# A Minibinder on the DUF6985 Surface

The surface we are looking at belongs to a DUF6985 domain-containing protein from Ruminococcus. The binder covered a patch of loops, strands and short helical stretches, where aromatic and aliphatic side chains lay among many acidic ones.

Target sequence: MNDIIFGELTYNGEWTKTEHLNLWGKDIDIKIIVSAYENEKPNISQQNAYQKLMTQSDEISKVTLEKLKEYMQENSYDICAYANVDKIPDDVFELVAVTEILFMESGSFGIMCNAKWDSHGIAILCKENDVEVGPQDIVWLEE

Starting binder, 68 residues in three helices: MKYFRQKGFYLRRKYKDNPEIKELLSELKVFISYNSKIIKDPEEYIAFLKVQFENAILDIKHIEARQQ

Structure prediction before any mutation:
Amino acid sequence: MNDIIFGELTYNGEWTKTEHLNLWGKDIDIKIIVSAYENEKPNISQQNAYQKLMTQSDEISKVTLEKLKEYMQENSYDICAYANVDKIPDDVFELVAVTEILFMESGSFGIMCNAKWDSHGIAILCKENDVEVGPQDIVWLEE
Amino acid sequence: MKYFRQKGFYLRRKYKDNPEIKELLSELKVFISYNSKIIKDPEEYIAFLKVQFENAILDIKHIEARQQ
């Protein structure tokens, strides 16, 4: 489909596109995922969230990186043990790889990551007034 | 993991106007999140998730039958 805000989306069980953006100081290519059925379009909340991400990426990058680093420090003993490192690196990309950004029906979005310390993966869940970091399941039952 | 994400979307959508079922899903979220930090073996984790979603679906069906 061609959405006026997201552009061209392809359905393969979810509405997706490849996106290029700068996150945490690095230019990355990721998959955008929009939570909707094949016979549906992105809703207004999802469209507004995408525009916010693409136009305010510096501010979103700053807040999400801060929360990710806070989470990694709070869990540093387990992360260091399972990733086999001496300390949490200053460059999060040594342990974390962003793979997808999921736009939920509510307009919340999740930055989905592979993590060297956890084969389950992690997510950074961005709600209107809150940012939560945890295992990827934090986005599965989120409104 | 895609399977469980899609199952979560389905349940949230189908029961968005049912407060009793929304509470059950909220409890499921908390329970899964707690166990995600405990269960390290990938195969054990997938088996755990399948059981939790299956049990939730059965509980939902009982709630629906009672509410009718």

All structures and binding effects here were computed, not measured, and may be mistaken. Each trial made substitutions in the best binder so far, which I will call the reference.

## The first two helices

Trial 1 put isoleucine in place of Phe4, a first-helix residue resting on the target's Trp140. It seemed from the prediction that this left affinity far lower. Isoleucine still reached Trp140, but a branched side chain probably matched the flat indole less well than a ring had.

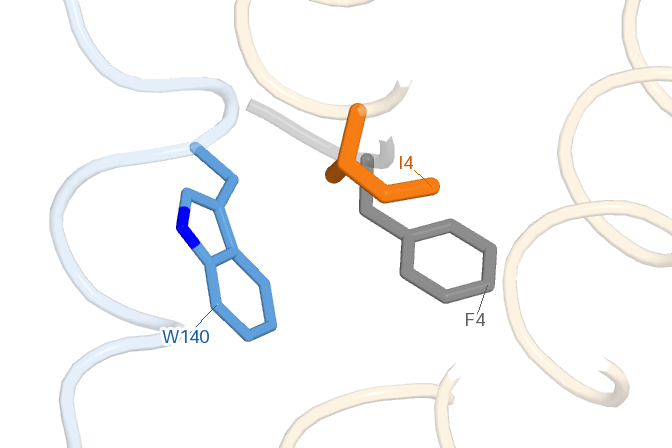
Isoleucine in place of Phe4 beside Trp140, with the old side chain gray, the new one orange and the target's residues blue. Throughout, dashed lines are the polar contacts of just the one model drawn; a bond that most other predictions lack is treated as absent in the text.

Trial 2 put aspartate in place of Lys29 and glycine in place of Ser33, in the second helix. The lysine had lain against the target's Ile138 and Leu141 and paired with Glu142; the serine had hydrogen-bonded to the target's Asp137. With these substitutions, affinity was expected to decrease sharply. No reliable bound arrangement emerged. Aspartate may have been repelled by the acidic surface, and glycine may have loosened the helix.

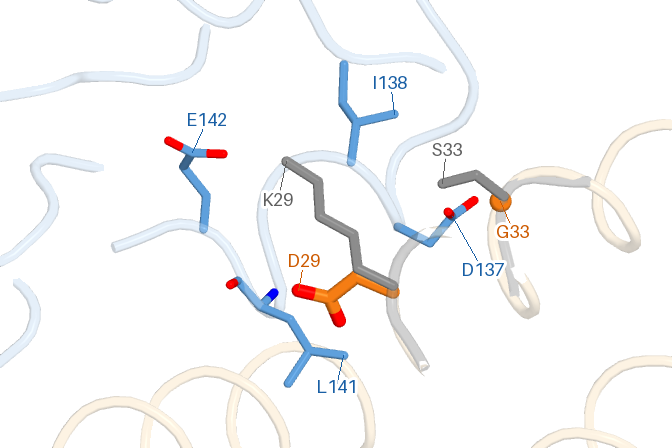
Aspartate 29 and glycine 33, overlaid on the reference pose near the target's Asp137, Ile138, Leu141 and Glu142.

Trial 3 put tyrosine in place of Phe4, leucine in place of Phe9 and phenylalanine in place of Tyr45. Phe4 had touched the target's Trp140, Phe9 its Ser35, Ala36, Tyr37 and Glu105, and Tyr45 its His120. When you put these into the binder, predicted affinity fell steeply. Leucine moved toward the target's Leu102 and Met104, and the binder's Arg13 lost its salt bridges, suggesting a displaced first helix.

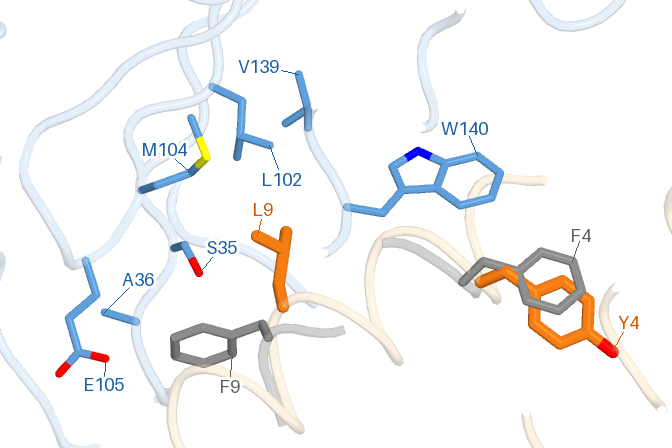
Leucine 9 and tyrosine 4 among target residues including Ser35, Ala36, Leu102, Met104, Glu105 and Trp140.

Trial 4 put leucine in place of Gly8, which grazed the target's Trp140 and Leu141, and glycine in place of Tyr10, which grazed its Tyr37. Modelled binding by this variant trailed far behind that of the reference. Its placement was uncertain. Leucine may have crowded a close approach, or the new glycine may have weakened the helix.

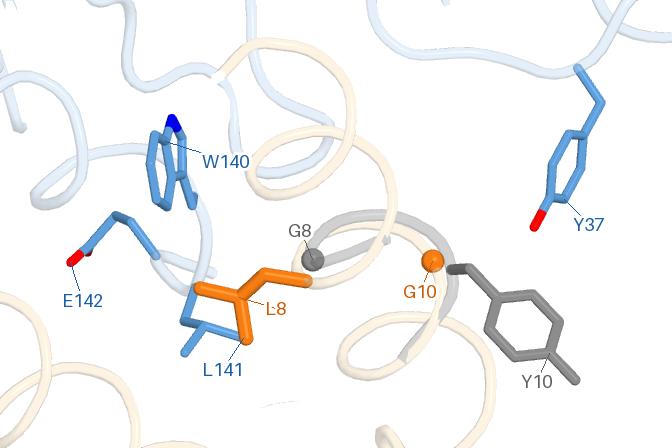
Leucine 8 and glycine 10, overlaid on the reference pose near the target's Tyr37, Trp140 and Leu141.

Trial 5 put methionine in place of Phe4, tyrosine in place of Arg13 and arginine in place of Ile32. Phe4 had met the target's Trp140, Arg13 had paired with its Glu40 and Glu105, and Ile32 had leaned on its Asp137. These substitutions seemed to leave computed affinity much lower. The binder found no dependable position. Losing the arginine's charge pairing was one plausible cause among several.

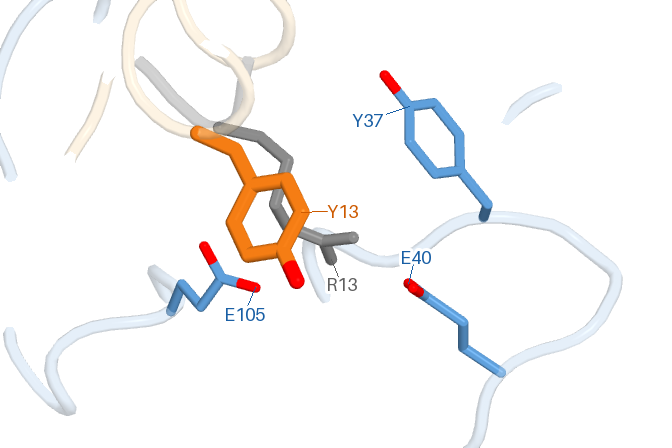
Tyrosine in place of Arg13, overlaid on the reference pose beside the target's Tyr37, Glu40 and Glu105.

Trial 6 put leucine in place of Ile32, the residue against the target's Asp137. With this substitution, affinity was predicted to increase, and the variant became the reference. Leucine only brushed the target's Asp137 and Leu141, but the binder's Lys29 gained a salt bridge to Glu132, and its Lys37 reached Tyr71. Leucine suits helices better than isoleucine and may have helped seat these neighbors.

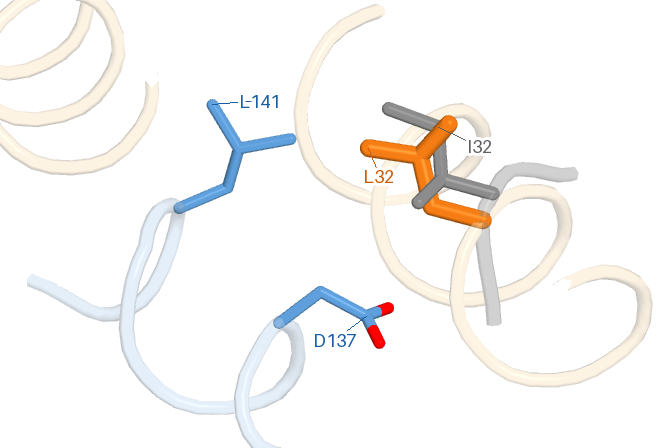
Leucine in place of Ile32, near the target's Asp137 and Leu141.

## Around the target's His120, Asp137 and Leu141

Trial 7 put glutamate in place of Pro42 and phenylalanine in place of Tyr45, in the third helix. The proline had skimmed the target's Ser119 and His120; the tyrosine lay on His120 and, in this reference, hydrogen-bonded to Asp137. When you put this pair in, modelled affinity fell a long way. Glutamate made only glancing contact, while phenylalanine kept the packing without the hydrogen bond. The missing hydroxyl was a suspect, although it was not tested alone.

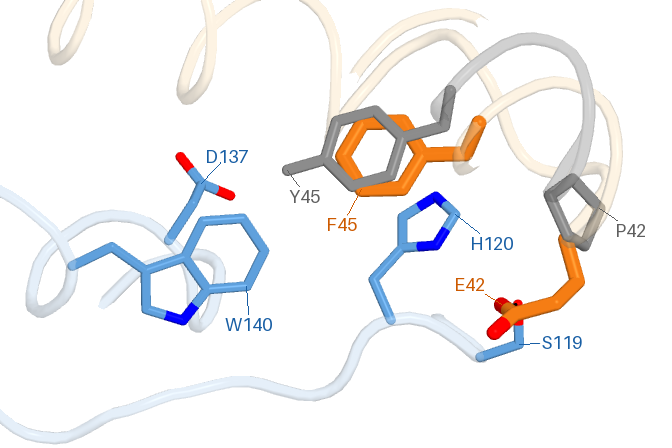
Glutamate 42 and phenylalanine 45 near the target's Ser119, His120, Asp137 and Trp140.

Trial 8 put tryptophan in place of Phe9 and phenylalanine in place of both Leu25 and Leu32. Phe9 had covered the target's Ser35 through Tyr37 and Glu105, while both leucines skirted its Leu141 and Leu32 also its Asp137. Predicted binding fell well short of the reference. Both phenylalanines pressed on Leu141, but tryptophan missed Glu105, and the binder's Ser36 lost its hydrogen bond to Asp137. The added bulk may have pushed the helices out of position.

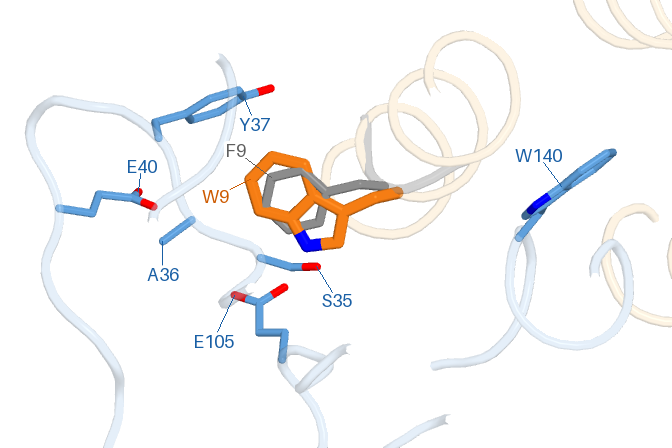
Tryptophan in place of Phe9, with the target's Ser35, Ala36, Tyr37 and Glu105.

Trial 9 put threonine in place of Ser36, which touched the target's Pro135 and hydrogen-bonded to Asp137, and glutamate in place of Pro42, near the target's His120. The pair appeared to leave predicted affinity higher, and both were carried forward. Threonine kept the hydrogen bond and added packing against Asp137, while glutamate hydrogen-bonded to His120. Either could have helped. The binder's Tyr45 lost its bond to Asp137 here, so that bond alone hardly explained trial 7.

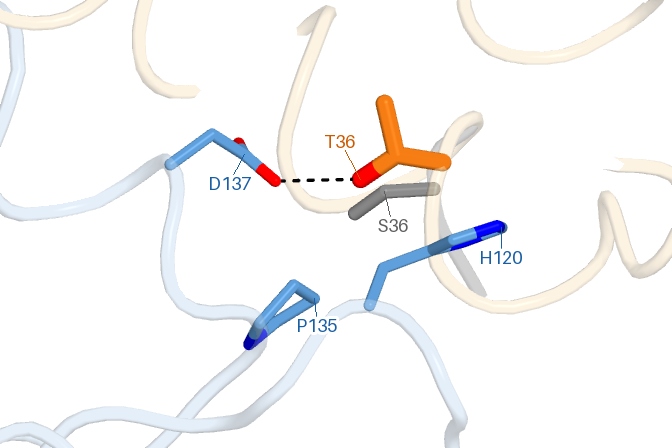
Threonine in place of Ser36, beside the target's His120, Pro135 and Asp137.

## The second helix and the rim

Trial 10 put phenylalanine in place of Leu28, lysine in place of Ile38 and glutamate in place of His62. Only Leu28 had touched the target consistently, at Leu141. With these substitutions, affinity was expected to stay about level, and the reference stood. The ring took over the Leu141 contact, apparently an even exchange, and the other two remained clear of the target.

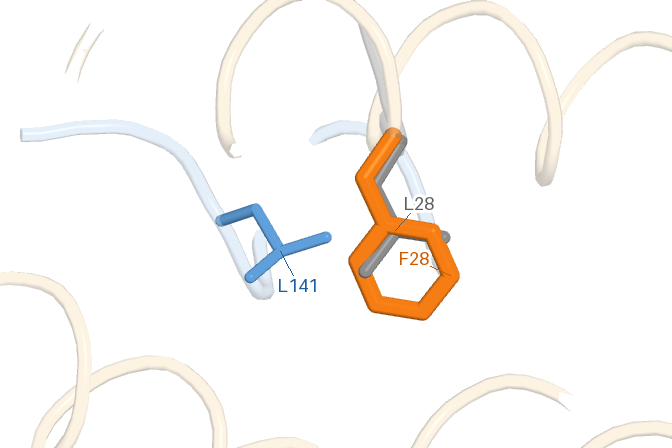
Phenylalanine in place of Leu28, beside the target's Leu141.

Trial 11 put leucine in place of both Gln6 and Lys7, and phenylalanine in place of Leu28. Gln6 had hydrogen-bonded to the backbone of the target's Gly13, Lys7 had no lasting contact, and Leu28 met the target's Leu141. When you put these in, computed affinity roughly held, and none was kept. Leucine 6 traded the hydrogen bond for packing on the target's Glu14; gains and losses elsewhere may have cancelled.

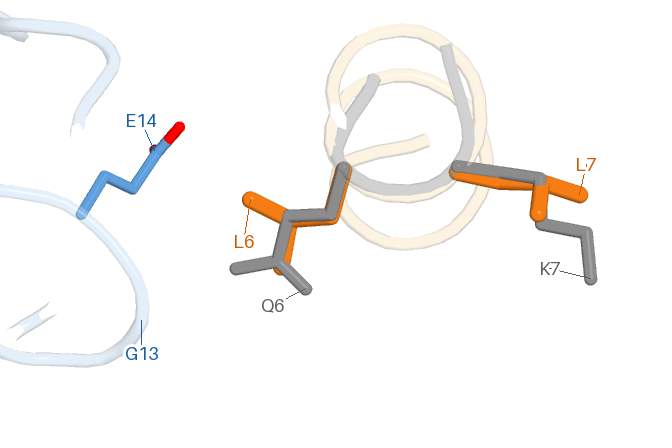
Leucines in place of Gln6 and Lys7, with the target's Gly13 and Glu14.

Trial 12 put glutamate alone in place of His62, a third-helix residue with no regular target partner. Modelled binding resembled that of the reference, which was retained. Glutamate found no partner either, and the position was probably too remote to matter.

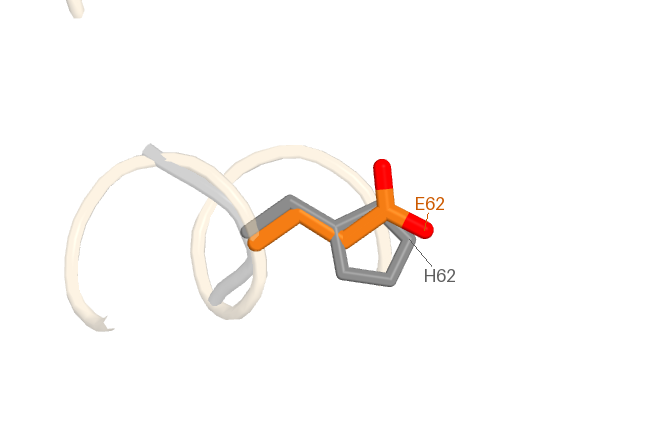
Glutamate in place of His62, with no target residue close enough to draw.

Trial 13 put threonine in place of Lys22, which formed a salt bridge from the second helix to the target's terminal Glu143. This seemed to leave predicted affinity far lower. The complex could not be modelled with confidence. Short, neutral threonine presumably gave up a useful attraction to the acidic tail, and it may also have suited the helix poorly.

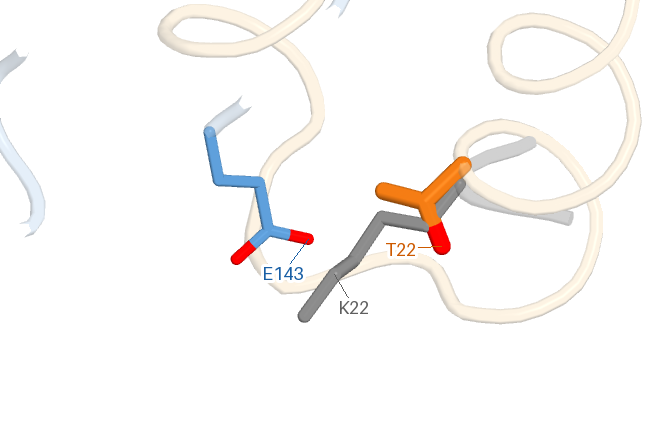
Threonine in place of Lys22, overlaid on the reference pose near the target's Glu143.

Trial 14 put leucine in place of Lys7, phenylalanine in place of Leu28 and lysine in place of Ile38. Of these, only Leu28 had a steady partner, the target's Leu141. With this combination, affinity was predicted to increase, and it became the reference. Phenylalanine lay on Leu141, and the binder's Leu32 settled against the target's Asp137, while positions 7 and 38 still made no steady contact. Each substitution had appeared in a neutral trial, and the contacts did little to explain the gain.

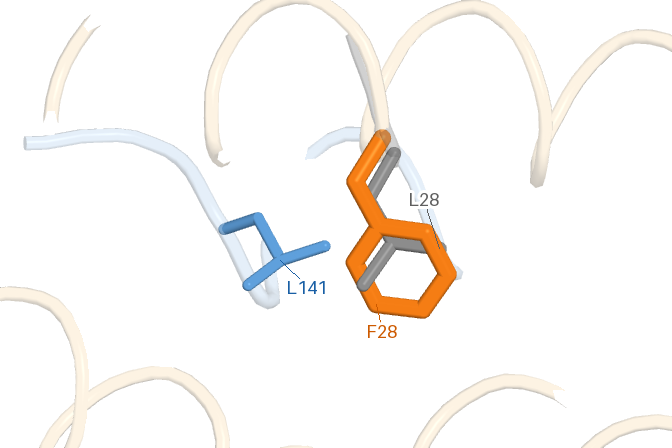
Phenylalanine in place of Leu28, next to the target's Leu141.

## The connecting loop and the aromatic contacts

Trial 15 put leucine in place of Lys40, a loop residue lying against the target's Tyr82. When you put it in, predicted affinity fell. Leucine kept that packing and added a backbone hydrogen bond to the target's His120, so the contacts did not account for the decline. Perhaps positive charge mattered on this acidic target.

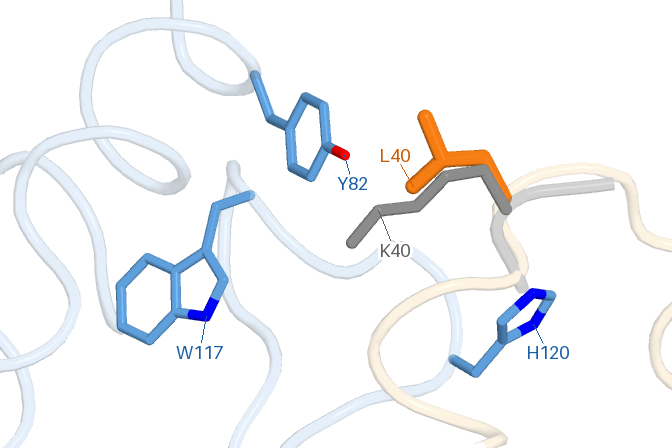
Leucine in place of Lys40, near the target's Tyr82, Trp117 and His120.

Trial 16 put valine in place of Gln6, tryptophan in place of Leu25 and phenylalanine in place of Tyr45. The old residues had, respectively, bonded to the target's Gly13, grazed its Leu141 and rested on its His120. Computed binding lagged far behind that of the reference. Valine met the target's Glu14, tryptophan pressed on Leu141 and phenylalanine additionally reached Trp140, but the binder's Phe4 came off Trp140. The new packing may have disturbed a better arrangement.

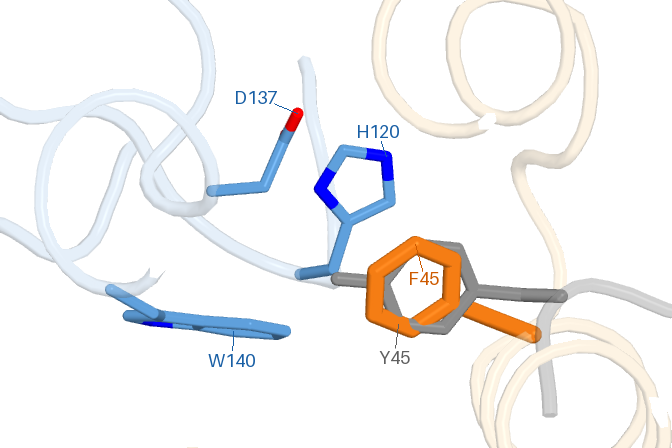
Phenylalanine in place of Tyr45, with the target's His120, Asp137 and Trp140.

Trial 17 put leucine alone in place of Phe9, whose ring spanned the target's Ser35, Ala36, Tyr37 and Glu105. This appeared to leave modelled affinity much lower. Leucine retained Ala36 and Tyr37 but missed the others. Since tryptophan had also missed Glu105, phenylalanine probably offered the right shape as well as enough size.

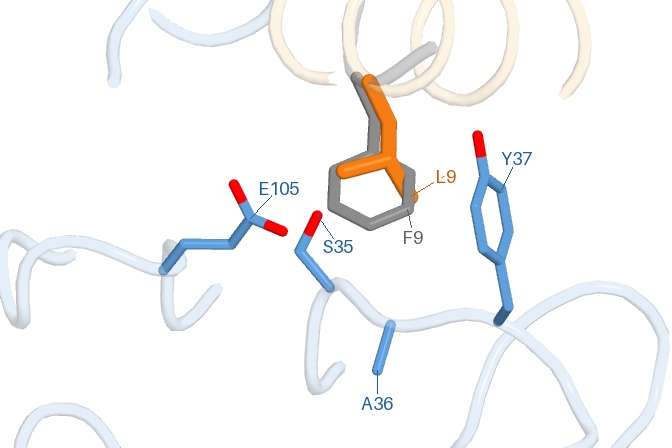
Leucine in place of Phe9, facing the target's Ser35, Ala36, Tyr37 and Glu105.

Trial 18 put phenylalanine in place of Leu49, a third-helix residue against the target's Trp140. With this substitution, affinity was expected to decrease greatly. The ring touched both Trp140 and Asp137, but the binder's Arg12 and Lys29 lost salt bridges to the target's Glu143 and Glu132, respectively. It may have acted as a wedge.

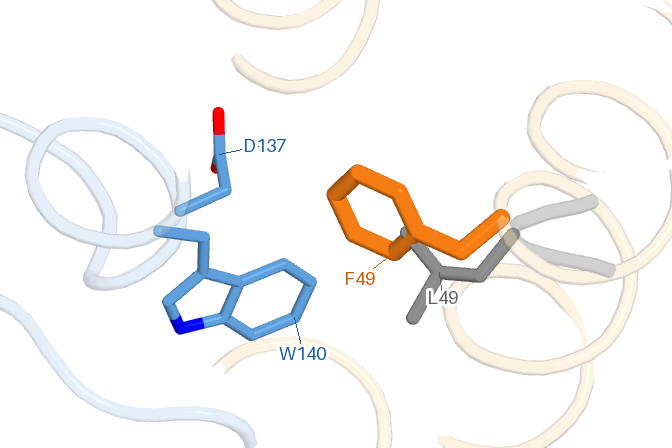
Phenylalanine in place of Leu49, beside the target's Asp137 and Trp140.

Trial 19 put leucine in place of Phe9, arginine in place of Ser33 and glutamine in place of Lys37. Phe9 had covered the patch around the target's Tyr37. Ser33 and Lys37 had both touched the target's Pro135, hydrogen-bonding to Asp137 and Asn75, respectively. When you put these in, predicted affinity fell heavily. Arginine paired with the target's Glu132 while the binder's Lys29 lost that partner, and glutamine dropped the Asn75 bond. Leucine again covered less surface and, judging by trial 17, could have caused the loss itself.

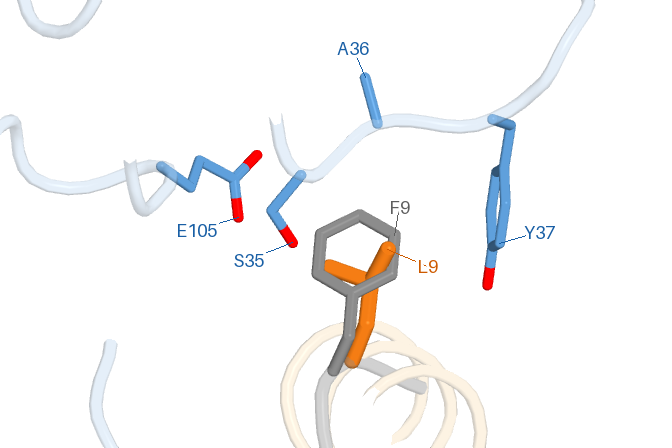
Leucine in place of Phe9, with the target's Ser35, Ala36, Tyr37 and Glu105.

## What this surface asked of a binder

The best design came from trial 14 and carried Leu7, Phe28, Leu32, Thr36, Lys38 and Glu42. Its predicted binding far surpassed that of the starting binder, and its interface was modelled with confidence.

Final binder: MKYFRQLGFYLRRKYKDNPEIKELLSEFKVFLSYNTKKIKDEEEYIAFLKVQFENAILDIKHIEARQQ

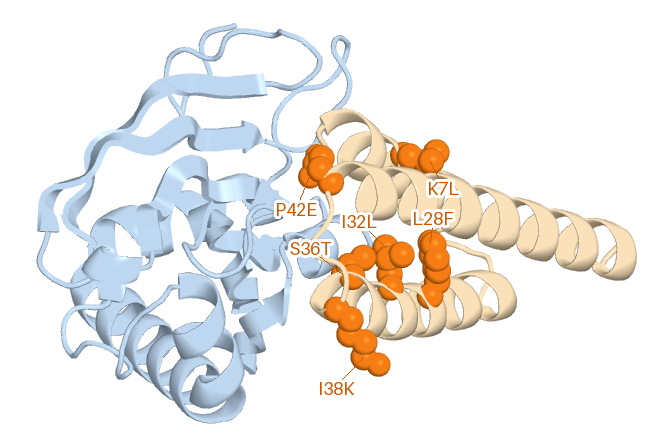
The final complex, with the target pale blue, the binder pale orange and side chains that differ from the start as orange spheres.

The predictions favored closely fitted hydrophobic side chains: the binder's Phe4 and Leu49 on the target's Trp140, Phe9 across its Tyr37 patch, and phenylalanine or leucine at position 28 on its Leu141. In the second helix, they favored leucine at 32 and small hydroxyl-bearing residues at 33 and 36, facing the target's Asp137. The binder's Glu42 and Tyr45 met the target's His120, although neither was tested alone.

Around these, the favored design kept positive charge, with the binder's Arg5, Arg12, Arg13 and Lys29 pairing with target glutamates, and lysine preferred at 22 and 40. The predictions argued against removing those lysines, shrinking the rings at 4 or 9, or enlarging Leu49. They also cast doubt on phenylalanine at 45 and large rings at 25, which appeared only in combinations. On this surface, added contact helped little when the established packing and salt bridges were disturbed.